Side-chain changes in a nanobody designed against acyl carrier protein

The target was an acyl carrier protein, a small protein that ferries growing acyl chains between enzymes. The site centred on its residues D39, S40 and L41. Around them lay the target's acidic E20, E37 and D42, its basic R33, and a more hydrophobic surface that included F43, L44, Y63 and P64. Every structure and effect described here was derived from a computed model of the interface, not from measurement.

Target sequence: MNHEDARKAAQAAIRQVAPEVEPEDLEGSARLRQDLELDSLDFLRLVETIARSTGVEIPERDYPAVATVRGLITYLADHG

Starting nanobody: QVQLVESGGGMVQPGGSLRLSCAASGFTLSSYTMHWVRRAPGKGPEWVSTISRRRGSIYYADSVKGRFTISRDNAKNTLYLQMNSLKPEDTALYYCAKEGDNEYFTGFGDHYWGQGTQVTVSS

Here is the predicted structure of the unmutated complex.
């Protein structure tokens, strides 16, 4: 999918899992664990939400690539 | 240094109750997401419950919802699991786990674990 659609899908999924995250907190450099404070359970729900909404599956071996908002967007753009 | 010590396990009949404790040292328990995980004989680890650092959100596996309650006492730096209406399938070694701090998620691979406390539910 194009980058804008990937960005929208990634941001929507993050906010679904963590509704307290504001849009201004979703800068590309924001780290999912450290800055957005997602825990391991939140992250698994994020991966499930993305699979359901976009059809893109993120295998465990690819988790290093999706540590930030930008990483997640890029991954969706490349695989979607 | 991070240490987690579980206690409160034992033998109980079906329908009984136990309260597990996890005494934490080397970190402030309320500053981290904490989990309960159990390992039944011959099986891999099964997630049971989480109390999230983020706004104190609490989650349970479907198999324990309505029967188990996770809580913490910040003054004692201790995590609890109140287990009611216990069933034979709850028999397991129960661990508390501190959320890991890797830059990226690894499932539960980077978490700190205690030694566990045995819960046995049998007639």
């Amino acid at each position: 999918m194009n980058h804008e659609d990937a960005r929208k899908a990634a941001q929507a999924a993050i906010r679904q899992v963590a509704p307290e995250v504001e849009p201004e907190d979703l800068e590309g450099s924001a780290r999912l664990r450290q800055d957005l404070e997602l825990d391991s359970l939140d992250f698994l729900r994020l991966v499930e939400t993305i699979a359901r909404s976009t059809g893109v599956e993120i295998p465990e071996r690819d988790y290093p690539a999706v540590a930030t908002v930008r990483g997640l967007i890029t991954y969706l753009a490349d695989h979607g | 240094q991070v240490q987690l010590v579980e206690s409160g396990g034992g033998m109980v009949q079906p329908g009984g109750s136990l309260r597990l404790s996890c005494a934490a040292s080397g970190f402030t328990l309320s500053s981290y997401t904490m989990h309960w995980v159990r390992r039944a004989p011959g099986k891999g680890p099964e997630w049971v419950s989480t109390i999230s650092r983020r706004r104190g959100s609490i989650y349970y596996a479907d198999s324990v919802k309505g029967r188990f309650t996770i809580s913490r006492d910040n003054a004692k730096n201790t995590l609890y699991l109140q287990m009611n209406s216990l069933k034979p399938e709850d028999t397991a070694l129960y661990y508390c786990a501190k959320e890991g701090d890797n830059e990226y998620f690894t499932g539960f691979g980077d978490h700190y674990w205690g030694q566990g406390t045995q819960v046995t539910v049998s007639s």

Residues were numbered sequentially along each chain, without an antibody numbering scheme. The starting nanobody met the site with all three CDR loops and with framework residue W47. Each mutant was built on the best design so far, called the incumbent, and compared with it.

The first mutant carried E99→I in CDR3, and its predicted binding was greatly reduced. The glutamate had formed a salt bridge with target R33, rested against D39 and S40, and hydrogen-bonded to both the backbone and side chain of S40. With isoleucine, the nanobody could not be placed reliably on the target. A hydrocarbon side chain offers neither charge nor hydrogen-bond acceptors, so the loss of this polar network was the likely cause.

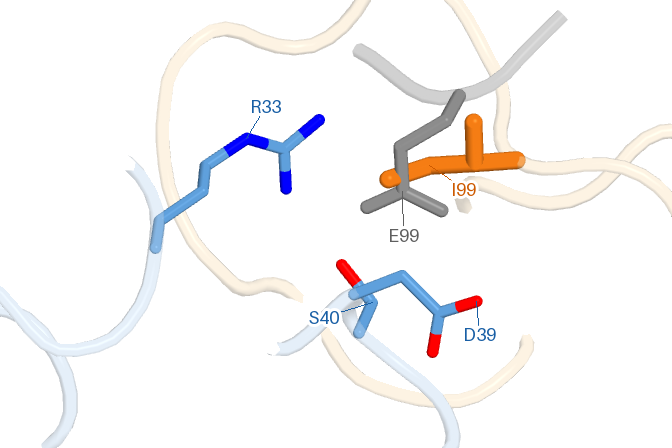
E99→I beside target R33, D39 and S40, with the old side chain in gray, the new one in orange and target residues in blue. Each close-up shows one of several predicted models, with close polar atoms joined by dashes; the text counts only contacts that most of the models share.

With N102→G, also in CDR3, predicted binding was essentially unchanged. The backbone hydrogen bond to target R33 survived, as might be expected of a bond that needs no side chain. Further backbone bonds appeared, from G102 to target Q34 and from binder Y104 to target R33, but brought no evident benefit. Asparagine was retained.

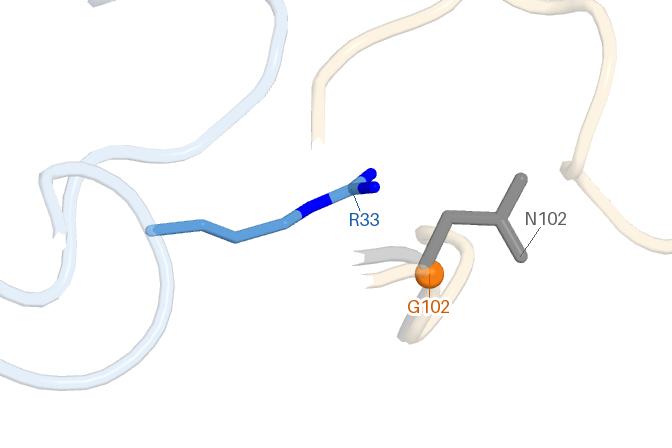
N102→G next to target R33.

The CDR1 change T33→S improved the modelled interface, and this mutant became the incumbent. Serine, like threonine, lay against target D39 and hydrogen-bonded to it. Elsewhere, binder S52 lost its bond to target D39, binder R54 stopped packing against target E20, and binder E99 came close to the like charge of target D39. These shifts did not explain the gain, although the hydroxyl may have fitted more easily without threonine's methyl group.

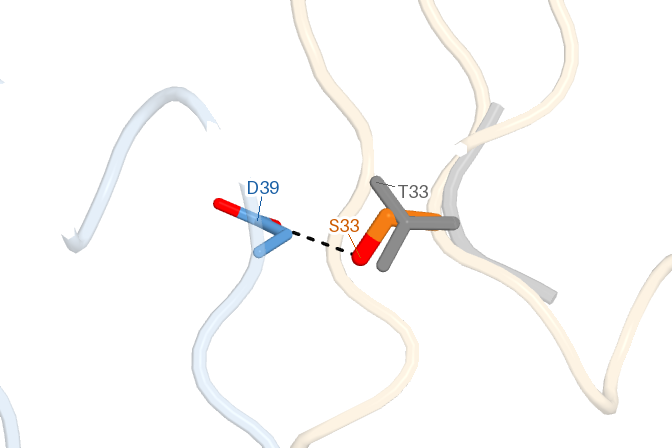
The binder change T33→S at target D39.

Introducing G107→P into CDR3 left predicted binding about level, and the incumbent stood. Glycine had made a backbone hydrogen bond to target S40, whereas proline laid its ring against target L44 and Y63. The polar contact lost and the nonpolar packing gained may have roughly cancelled.

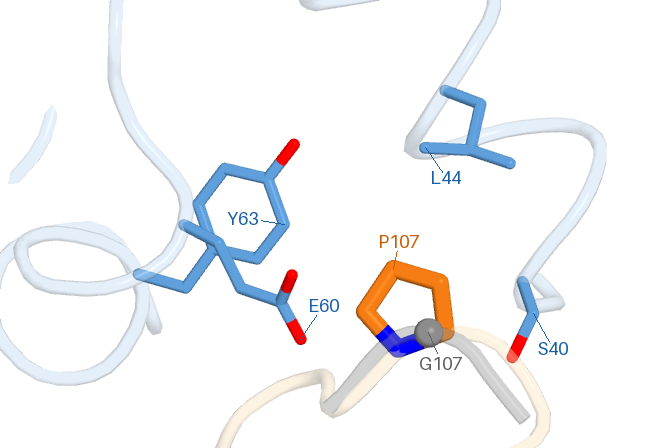
G107→P with target S40, L44, E60 and Y63.

The CDR3 mutant D101→Y scored below the incumbent. Aspartate had only grazed target R33 and Q34, and tyrosine merely brushed R33, while binder R54 regained its packing against target E20. The contacts offered no clear cause, though a negative charge near the target's arginine may have helped at a distance.

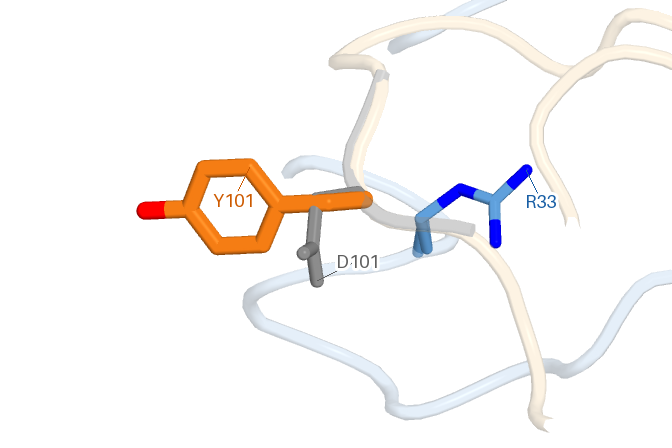
D101→Y near target R33.

F105→R, in the same loop, was predicted to diminish binding severely. The phenyl ring had nestled among target L32, R33, L38, D39, S40 and F43, and the arginine mutant yielded no dependable model of the complex. This partly hydrophobic niche probably suited a flat, nonpolar ring far better than a flexible, charged chain, which would also have faced the positive charge of target R33.

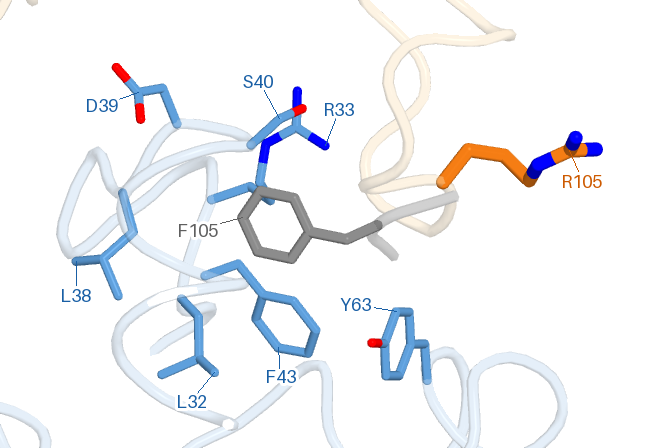
F105→R among target L32, R33, L38, D39, S40, F43 and Y63.

Predicted binding was improved by H111→L, near the end of CDR3, and the change was carried forward. Histidine had made only glancing contact with target R33 and S40, and leucine just reached S40. Binder H35 now packed against target D39 and binder W47 against target S40, while binder T50 lost its contact with target L41 and binder G107 its hydrogen bond to target S40. The benefit therefore seemed indirect, perhaps a small change in how the nanobody sat.

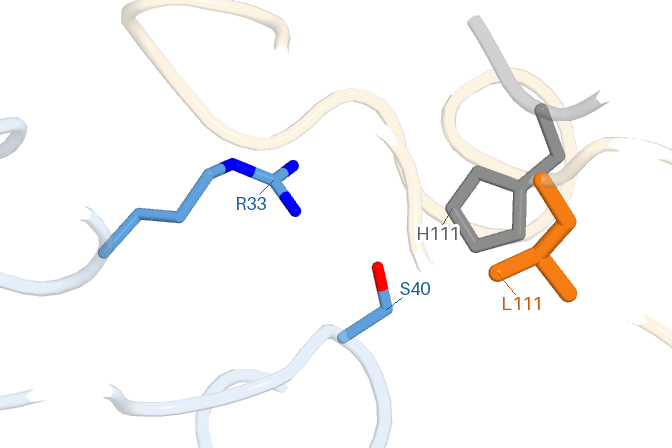
H111→L alongside target R33 and S40.

The charge reversal E99→K put the next mutant far below the incumbent. Glutamate had kept its salt bridge to target R33 and its hydrogen bonds to S40, despite lying near the negative D39. Lysine could in principle have paired with that aspartate, but no credible bound arrangement emerged. Together with the isoleucine result, this suggested that the position needed an acidic hydrogen-bond acceptor.

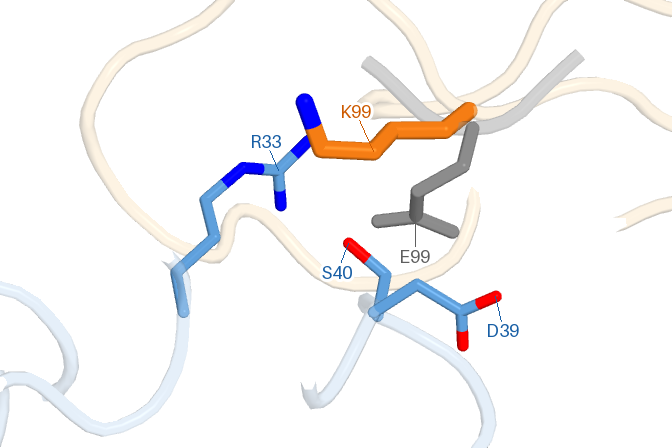
E99→K with target R33, D39 and S40.

With Y104→L in CDR3, the modelled interface deteriorated. Tyrosine had lain against both Y63 and P64 of the target, but leucine retained only P64. Aromatic rings pack well against proline and against one another, and the shorter, branched side chain apparently could not span this surface.

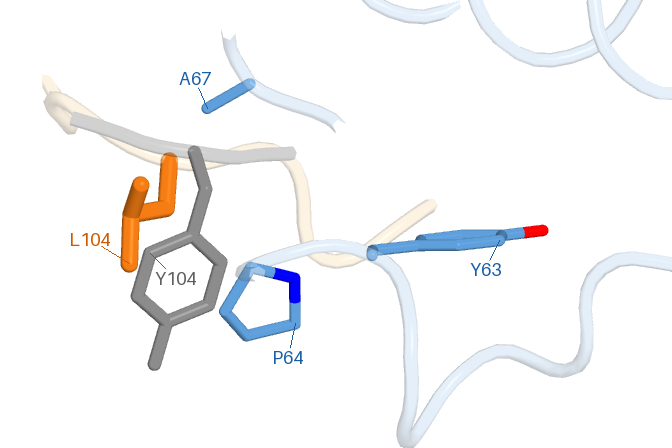
Y104→L facing target Y63, P64 and A67.

G107→P was then made on the incumbent containing L111, where it was predicted to boost binding and was kept. Proline again packed against target L44 and Y63, and a backbone hydrogen bond to target Q34 passed from binder E103 to N102. In this background, glycine had already lost its bond to target S40. Proline could thus add packing without giving up that bond, a plausible reason why the same change had earlier been neutral.

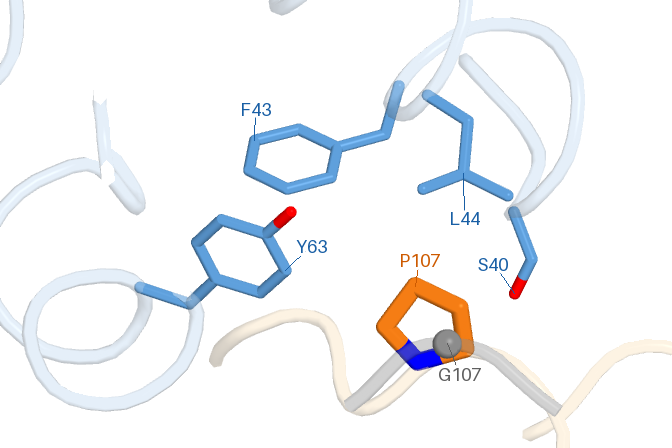
G107→P beside target S40, F43, L44 and Y63.

The CDR3 change T106→S sharply reduced predicted binding. Threonine had scarcely reached target R33, and serine had no persistent contact with the target. However, binder N102 lost its backbone bond to target Q34, and binder Y104 came away from target Y63. Threonine's branched side chain restricts the backbone more than serine's does, and it may have held the loop in a shape that positioned these neighbours.

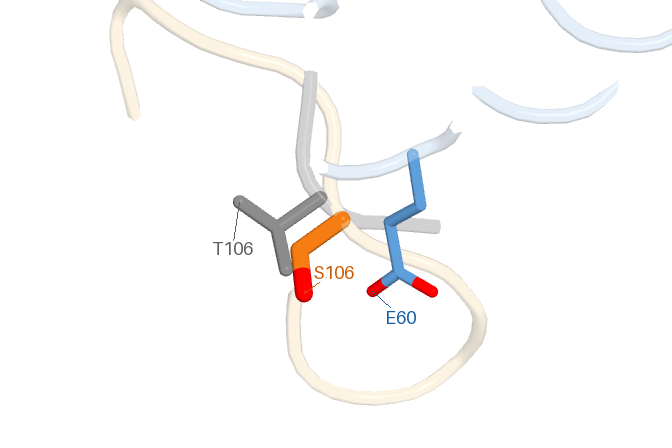
T106→S shown with target E60.

The mutant bearing G109→E, also in CDR3, scored above the incumbent and replaced it. Neither glycine nor glutamate engaged the target consistently, so the contacts left the gain unexplained. One possibility was that replacing a flexible glycine steadied the loop.

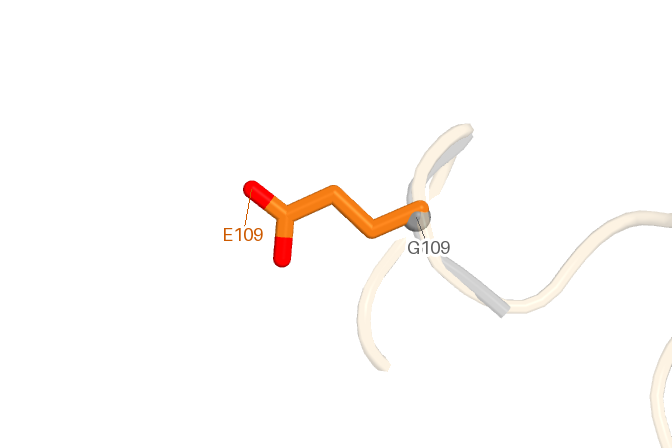
G109→E, with no target residue near enough to be drawn.

In CDR2, R54→Y caused the modelled interface to deteriorate greatly. Arginine had formed salt bridges with target E20 and D42, packed against E20 and E37, and hydrogen-bonded to the E37 backbone. Tyrosine kept only the packing against E37. Binder F108 gained contact with target S40 and L41, while binder H35 parted from target D39 and binder W47 from target S40 and L44. Removing a positive charge from this acidic patch was the most likely cost.

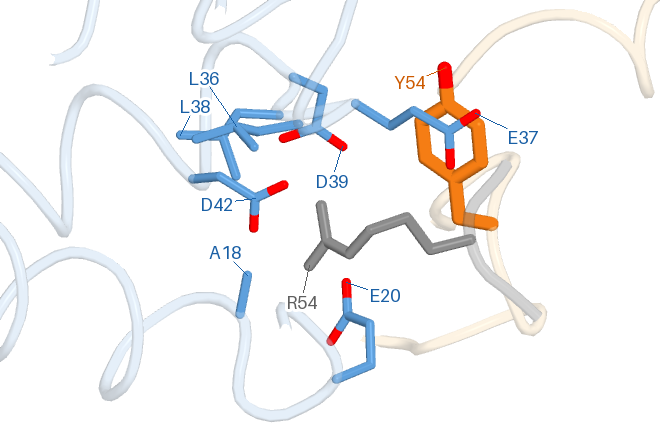
R54→Y amid target A18, E20, L36, E37, L38, D39 and D42.

Predicted binding was also much reduced by S52→I in CDR2. Serine had only skimmed target D39, and isoleucine made similarly faint contact with D39 and D42. Binder R55 gained a salt bridge to target D42 and a hydrogen bond to the target's V17 backbone, and binder T50 returned to target L41, but H35 and W47 lost the same contacts as in the preceding mutant. A bulky nonpolar group was probably a poor fit beside these carboxylates.

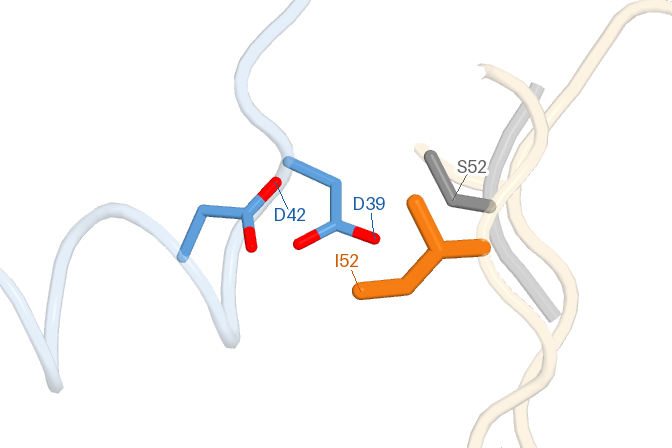
S52→I next to target D39 and D42.

N102→H was predicted to diminish binding. Histidine preserved asparagine's backbone hydrogen bonds to target R33 and Q34, so no lost contact accounted for the result. Since glycine had been tolerated here in an earlier background, the larger ring may simply have been harder for the loop to accommodate.

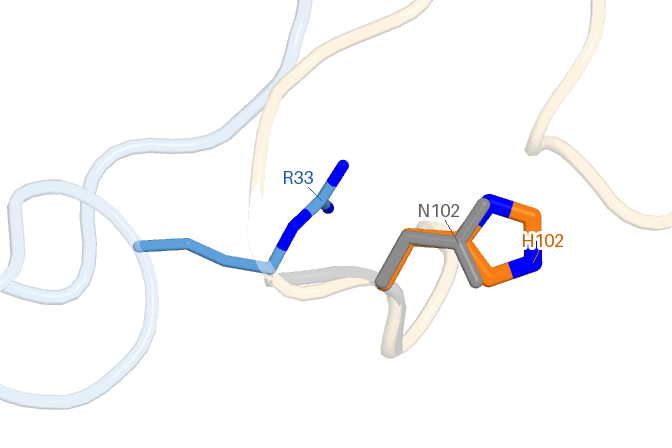
N102→H beside target R33.

The CDR3 mutant D110→W scored below the incumbent. Aspartate had formed a salt bridge with target R33, whereas tryptophan found no lasting partner. Binder T50, P107 and F108 gained packing against target L41, E60 and S40, respectively, while binder H35 left target D39 and binder W47 left target S40 and L44. The rearranged packing apparently could not make up for the missing charge pair.

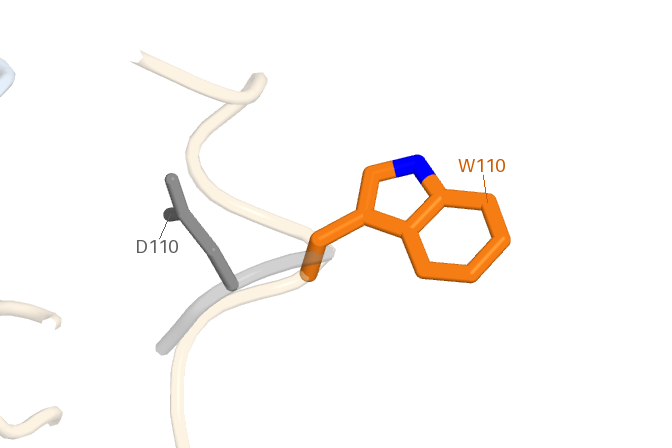
D110→W, with the old binder laid onto the new pose and no target residue close enough to be drawn.

One mutant combined Y59→F in CDR2 with E109→K and L111→F in CDR3; its predicted binding was improved, and all three changes were adopted. F59 kept tyrosine's packing against target L41 but not against R45. K109 formed a salt bridge with target E60, where glutamate had had no partner, and F111 packed against target S40, which leucine had only brushed. The new charge pair and the larger ring at 111 were both plausible contributors, but no change was tested alone.

In the same mutant, binder T50 gained contact with target L41 and binder P107 with target S40. Binder H35 and W47 again lost their contacts with target D39, S40 and L44, which suggested that those losses alone had not caused the earlier declines.

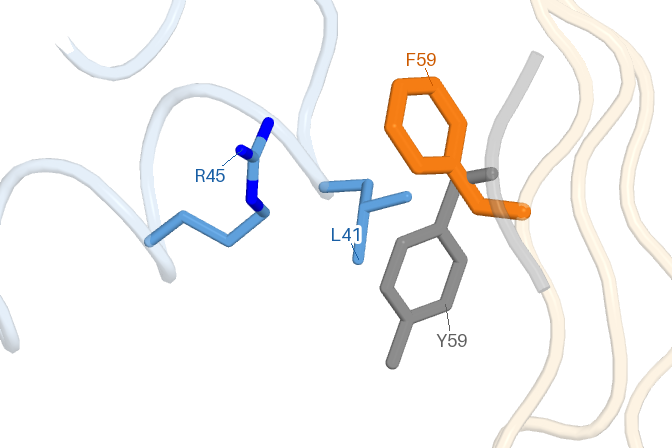
Y59→F with target L41 and R45.

The CDR2 change T50→M reduced predicted binding by a wide margin. Threonine had rested against target L41, and methionine kept that contact while also reaching D39. The longer, nonpolar chain may have crowded that aspartate or shielded it from polar partners, although the contacts alone did not establish a cause.

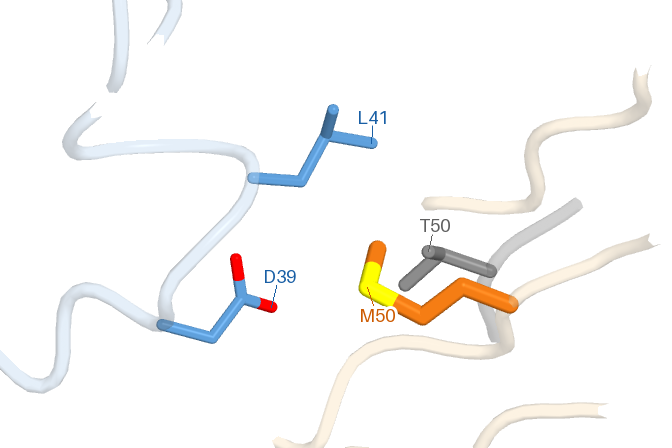
T50→M against target D39 and L41.

The best design overall was the incumbent produced by the triple change. It differed from the starting nanobody by T33→S, Y59→F, G107→P, G109→K and H111→F, scored far above it, and had a confidently predicted interface.

Final nanobody: QVQLVESGGGMVQPGGSLRLSCAASGFTLSSYSMHWVRRAPGKGPEWVSTISRRRGSIFYADSVKGRFTISRDNAKNTLYLQMNSLKPEDTALYYCAKEGDNEYFTPFKDFYWGQGTQVTVSS

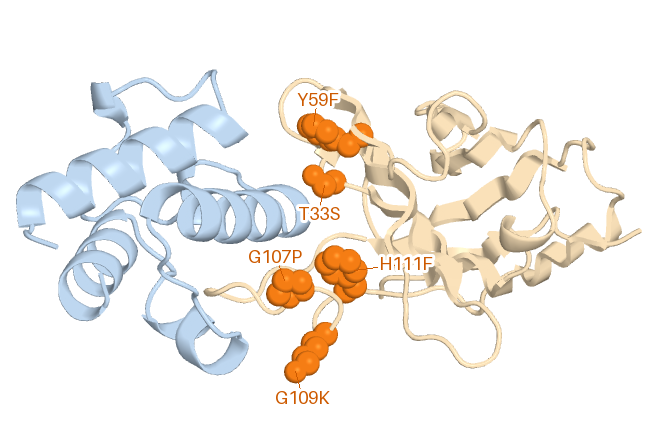
The whole final complex, with the target in pale blue, the binder in pale orange and side chains that differ from the start as orange spheres.

Overall, the predictions favored a binder that matched the target's charges patch by patch. Acidic E99 and D110 paired with target R33, with E99 also hydrogen-bonding to target S40, while basic R54 met target E20 and D42. Aromatic rings were preferred at binder position 105, in the niche lined by target L32, L38 and F43, and at 104, across target Y63 and P64. Serine at binder position 33 suited target D39, and proline at 107 suited target L44 and Y63 once position 111 had changed. Binder F59, K109 and F111 were favored as a set.

The predictions disfavored removing the charges at binder positions 54, 99 and 110, putting arginine at 105, and placing larger nonpolar side chains at 50 or 52, close to target D39. They also favored keeping T106 and avoiding bulky rings at 101 and 102, where side chains with little direct hold on the target still affected the modelled interface.